Target, a PIN-family toxin from a Thiothrix toxin-antitoxin system: MNQEKKRVIFDTNALISAVIKPDSFPSFVFEYAKTHEHLFYSSATLAELRRVVDLPKFETYRRRFGDNREGFFLSYQEQATEANPAFTVTDCRDKDDNKFLALALSVDAEIIVSGDSDLLVLNPYQNIRILTIRQYAQDRGLAD

Starting design, a 63-residue minibinder: LKEAIARLSREERERLEELSIRAFKVALNILEELERRGASEEEIEAIHAVMGVLQRIFRYASQ

Computed backbone of the complex, before any changes:
Amino acid sequence: MNQEKKRVIFDTNALISAVIKPDSFPSFVFEYAKTHEHLFYSSATLAELRRVVDLPKFETYRRRFGDNREGFFLSYQEQATEANPAFTVTDCRDKDDNKFLALALSVDAEIIVSGDSDLLVLNPYQNIRILTIRQYAQDRGLAD
Amino acid sequence: LKEAIARLSREERERLEELSIRAFKVALNILEELERRGASEEEIEAIHAVMGVLQRIFRYASQ
């Protein structure tokens, strides 16, 4: 049974988990989200993702599992919606993570999927649930 | 595989999508059990291959 789409944002580390190991649990969860949710990114979050995924420390993964970056970005930008908040927030201890909160508020997001403890401790942020990949998957029926 | 799945009815694709999700959940449980027991690299690789096929089926069925 199909569920109603939710407005969802993935943070950078959750997306990195999906891109560096194809055929993994994070990769599967993200494939589900691309087709069953309304995904959002901002120019700032996309730029961070590009910078981080290109870091040399991920070259070992690319040699072992293949370089999945081009296809990932094409698909992500094609299926997600770009939104750029006109405001900032300062509620997260890690200042670099506040852009995900601002984005979520600007699009009335229902879920932020994150592996970052500084974001996770804010759950719930107003009406926004902040969930790990596993918790999101459980919420959507992809895991037990 | 993609073309064959694309020719299915909407109802058949929805069913296939549902089955692929259920199968992936089982495959994930198997992988976790194998890792806990220290299974061979061959067994681990086999379950990863199954998970990959299920992900492709899911992707094509959900388009």

The site centres on the target's aromatic Phe25, Phe28 and Tyr32, with polar side chains and the C-terminal loop nearby. From binder helix 2, Ile21 rests against target Tyr32 and Leu142, Phe24 against both phenylalanines, and Leu28 against Phe25. On the same helix, Glu17 hydrogen-bonds to target His36, while Lys25 and Glu32 form salt bridges with target Asp144 and Arg134, respectively. Helix 3 contributes Gln55 and Phe58.

All structures and binding outcomes here are computed, not measured. Every swap is in the binder, and each mutant is built on the best design so far.

The predicted outcome for p.Leu28Tyr, relative to the starting design, is a wash. Tyrosine keeps leucine's contact with target Phe25 and adds a hydrogen bond to Arg134, which may only repay the cost of displacing water. Leucine stays.

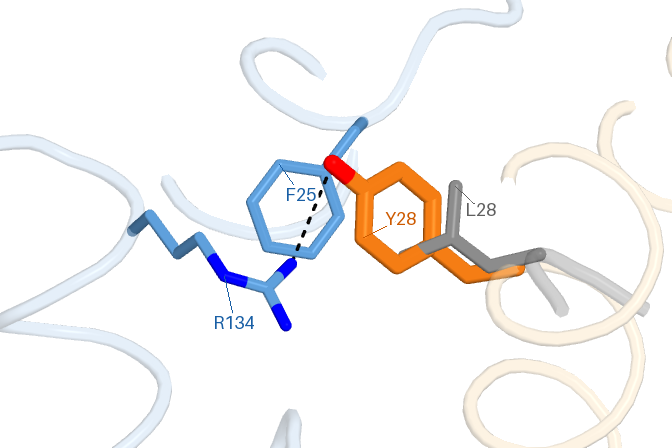
The p.Leu28Tyr swap, with the old side chain in gray, the new one in orange, and target Phe25 and Arg134 in blue. In every panel, a dashed line is a polar contact in that particular model; the text goes by what most predictions agree on, which may be fewer bonds.

The verdict on p.Phe24Ile, p.Gln55Leu and p.Phe58Ile together is reduced predicted binding, with no reliable docking arrangement. The mutant gives up one ring against target Phe25 and Phe28, another against Phe28, Glu31, Tyr32 and His36, and glutamine's hydrogen bonds to target Ser27 and the Phe28 backbone. Any of these losses could be responsible.

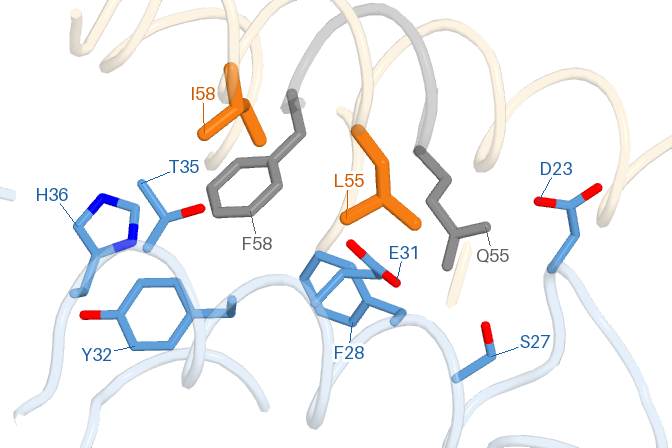
The p.Gln55Leu and p.Phe58Ile swaps beside target Ser27, Phe28, Glu31, Tyr32 and His36.

The p.Ile21Leu mutant is expected to bind more weakly than the best design so far. Isoleucine lies against target Tyr32 and Leu142, whereas the leucine version cannot be placed with confidence. The two are alike in size and hydrophobicity, suggesting that branching matters here.

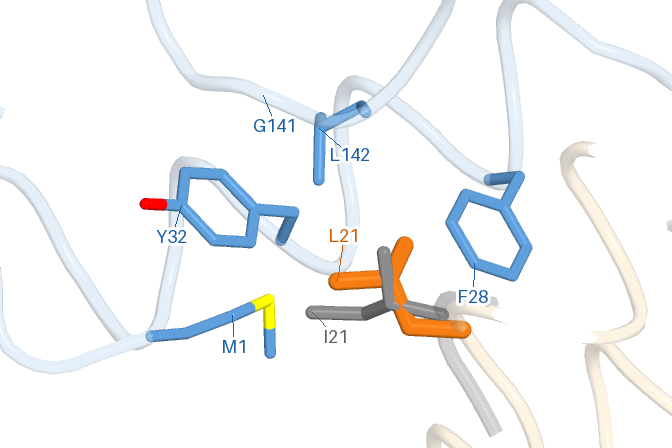
The p.Ile21Leu swap near target Phe28, Tyr32 and Leu142.

For p.Leu54Phe, the computed comparison is about even. Leucine only grazes target Phe28, and the larger ring finds no lasting partner. A salt bridge appears between binder Arg59 and target Glu31 without a net benefit, and the swap is not kept.

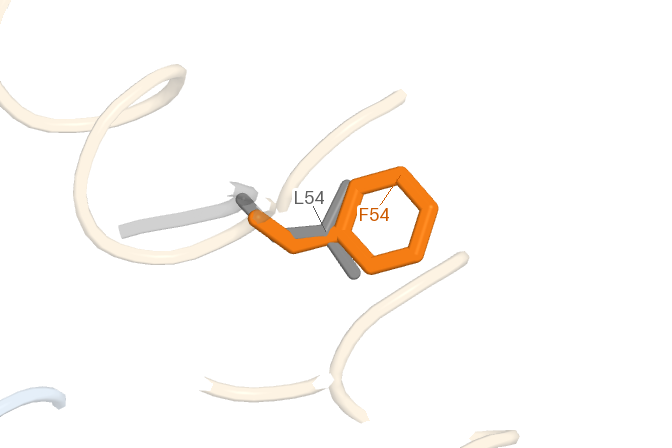
The p.Leu54Phe swap, with no target residue close enough to draw.

The verdict on p.Glu32Asp is essentially unchanged predicted binding. The shorter acid still pairs with target Arg134, whose flexible side chain may accommodate either length. Glutamate remains.

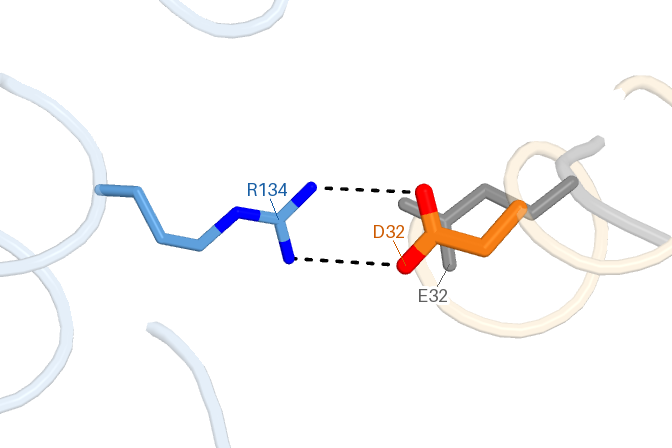
The p.Glu32Asp swap beside target Arg134.

With p.Ile21Gly, the binder is predicted to bind more weakly than the best design so far. No dependable complex emerges. Glycine removes the side chain that meets target Tyr32 and Leu142, and may also loosen the binder's helix.

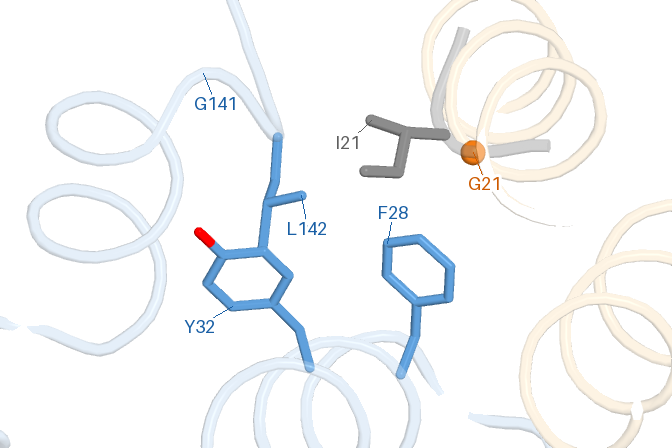
The p.Ile21Gly swap near target Phe28, Tyr32, Gly141 and Leu142.

The modelled outcome for p.Ile21Phe is a loss, and the binder's placement is again uncertain. With leucine, glycine and phenylalanine all faring worse, the surface at target Tyr32 and Leu142 appears to prefer isoleucine's particular shape.

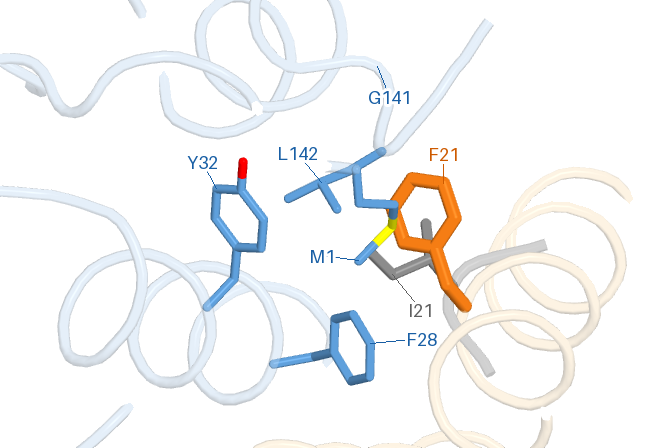
The p.Ile21Phe swap near target Met1, Phe28, Tyr32 and Leu142.

The verdict on p.Lys25Asp is reduced predicted binding. Lysine runs along target Leu142 and Ala143 and pairs with Asp144. The mutant has no well-defined bound position, but a short acid would plausibly lose that packing and be repelled by the target's aspartate.

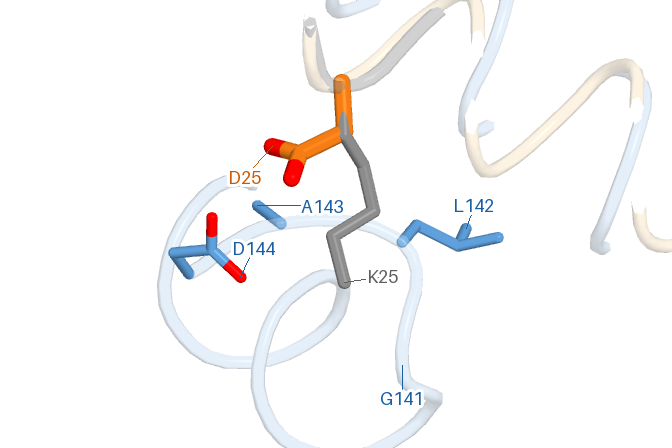
The p.Lys25Asp mutant laid onto the earlier design's pose, beside target Leu142, Ala143 and Asp144.

The p.Glu32Tyr mutant is expected to bind about as strongly as the best design so far. The new tyrosine lies against target Arg134 and hydrogen-bonds to it, apparently a fair exchange for the salt bridge. The starting design remains the reference.

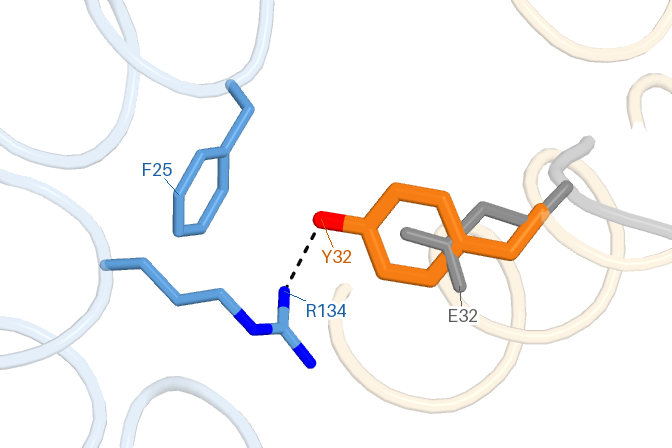
The p.Glu32Tyr swap beside target Phe25 and Arg134.

Against that reference, the predicted outcome for p.Leu28Asn is a gain, and the swap is carried forward. Asparagine contacts target Phe25 as leucine does, and binder Arg59 gains a salt bridge to target Glu31. That bridge also appears with p.Leu54Phe to no advantage, so the contacts do not readily explain the improvement.

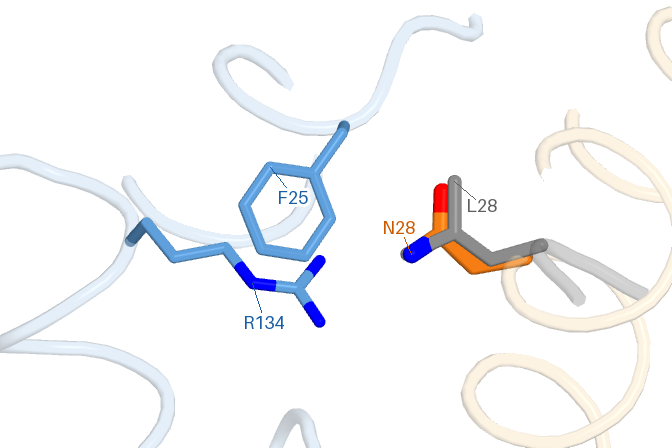
The p.Leu28Asn swap beside target Phe25 and Arg134.

The verdict on the combination of p.His48Glu, p.Gln55Lys and p.Arg59Ser is greatly improved predicted binding, and all three are kept. Where histidine only brushes target Asp23, Glu48 forms a salt bridge with target Lys21. Lys55 preserves glutamine's hydrogen bond to target Ser27 and its packing against Ser27 and Phe28. It also contacts target Glu31 and moves a backbone hydrogen bond from Asp23 to Pro22. Ser59 still touches target Glu31, with a hydrogen bond replacing arginine's salt bridge.

Elsewhere, binder Glu41 pairs with target Arg64, and binder Met51 settles against target Phe25. A better match to the site's polar residues is a plausible explanation, but no single swap can be credited.

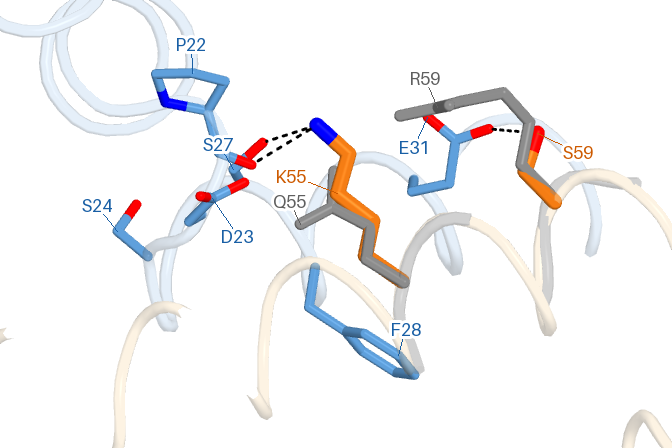
The p.Gln55Lys and p.Arg59Ser swaps near target Pro22, Asp23, Ser27, Phe28 and Glu31.

The p.Gly52Ile mutant is predicted to bind far more weakly than the best design so far. Glycine scarcely meets target Asp23, while isoleucine presses against both Pro22 and Asp23. Binder Glu48 now sits near the like charge of target Asp23, and binder Met51 leaves target Phe25. The added bulk may force helix 3 into a less favorable position.

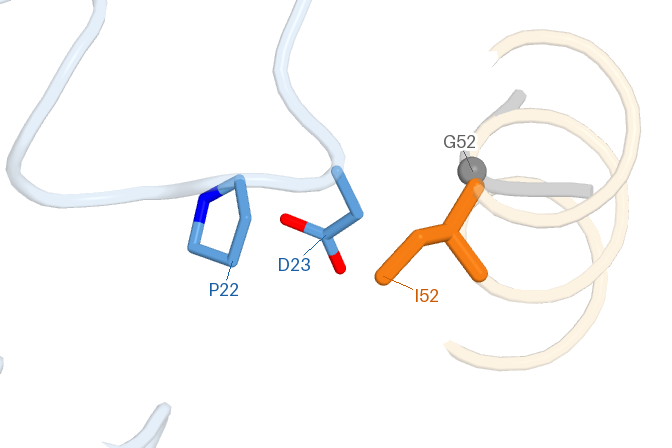
The p.Gly52Ile swap beside target Pro22 and Asp23.

The computed outcome for p.Phe24Trp is a loss. Tryptophan retains the contacts with target Phe25 and Phe28, and binder Lys25 gains a hydrogen bond to the backbone of target Gly141, but binder Met51 loses its packing. The larger ring may subtly distort the fit.

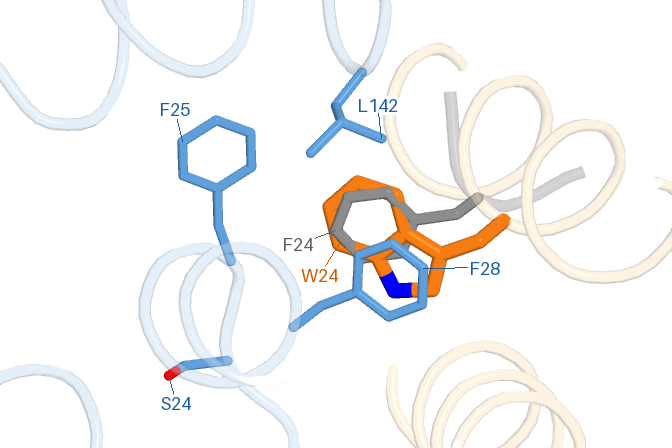
The p.Phe24Trp swap near target Ser24, Phe25, Phe28 and Leu142.

The verdict on p.Leu31Tyr is improved predicted binding, and the swap is retained. Leucine has no persistent target contact and tyrosine only skims target Lys21, leaving the gain largely unexplained. Binder Met51 parts from target Phe25 here too, so that loss alone is unlikely to account for the two preceding results.

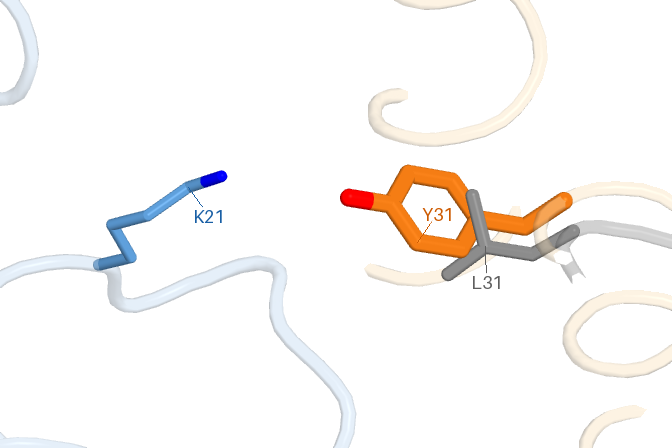
The p.Leu31Tyr swap beside target Lys21.

With p.Lys55Ser, binding is expected to be far weaker than in the best design so far. Serine makes only glancing contact with target Asp23 and Phe28, giving up lysine's packing and its hydrogen bonds to Pro22 and Ser27. Binder Ser59 also loses its hold on target Glu31. Position 55 appears to need length as well as a polar tip.

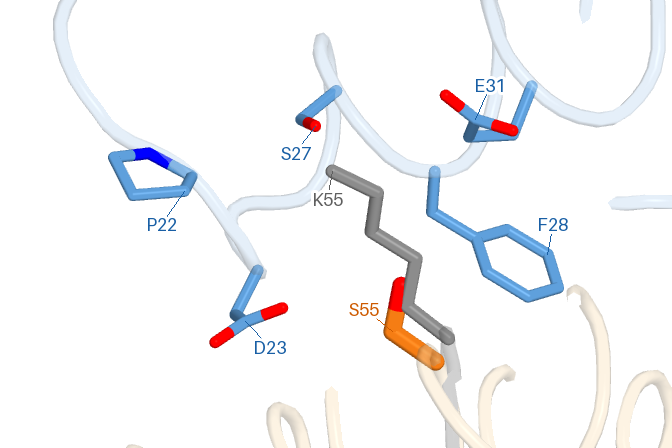
The p.Lys55Ser swap near target Pro22, Asp23, Ser27, Phe28 and Glu31.

The predicted outcome for p.Ile21His, p.Glu32Asp and p.Glu48Asp together is a large loss, with no trustworthy bound structure. Histidine replaces an isoleucine nestled among target Met1, Phe28, Tyr32 and Leu142, while the acids paired with target Arg134 and Lys21 are shortened. Earlier single swaps cast more suspicion on position 21 than on 32, but p.Glu48Asp is never tested alone.

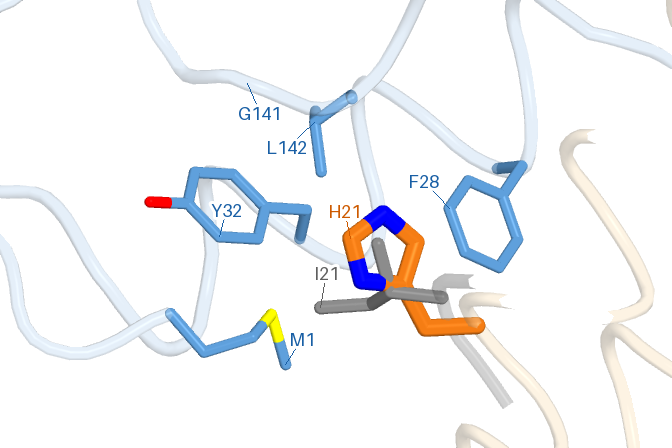
The p.Ile21His swap near target Met1, Phe28, Tyr32 and Leu142.

The best design overall carries p.Leu28Asn, p.Leu31Tyr, p.His48Glu, p.Gln55Lys and p.Arg59Ser. It has a confidently modelled interface and is predicted to bind far better than the starting design.

Final design: LKEAIARLSREERERLEELSIRAFKVANNIYEELERRGASEEEIEAIEAVMGVLKRIFSYASQ

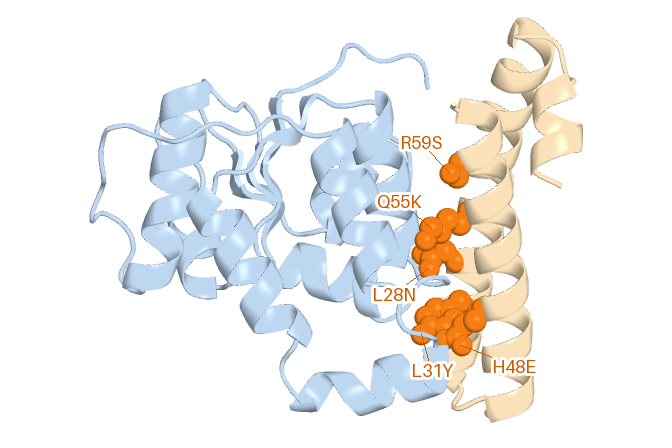
The whole final complex, with the target in pale blue, the binder in pale orange, and side chains that differ from the start as orange spheres.

Against this target, the predictions favor a closely fitted hydrophobic core, with binder Ile21, Phe24 and Phe58 covering target Phe25, Phe28, Tyr32 and Leu142. Isoleucine outperforms every alternative tried at 21, and phenylalanine is preferred to tryptophan at 24, although Phe58 is never varied alone. Binder position 55 suits a long, polar-tipped side chain such as lysine, which can lie along target Phe28 while hydrogen-bonding to Ser27 and the Pro22 backbone.

Around this core, the predictions favor complementary polar groups: binder Lys25 opposite target Asp144 and, as a set with Lys55, Glu48 opposite target Lys21 and Ser59 opposite target Glu31. Binder Asn28 and Tyr31 help for unclear reasons, while position 32 accepts glutamate, aspartate or tyrosine. The changes to avoid in the binder are reshaping position 21, placing an acid at 25, enlarging Phe24 or Gly52, and cutting position 55 down to a short side chain.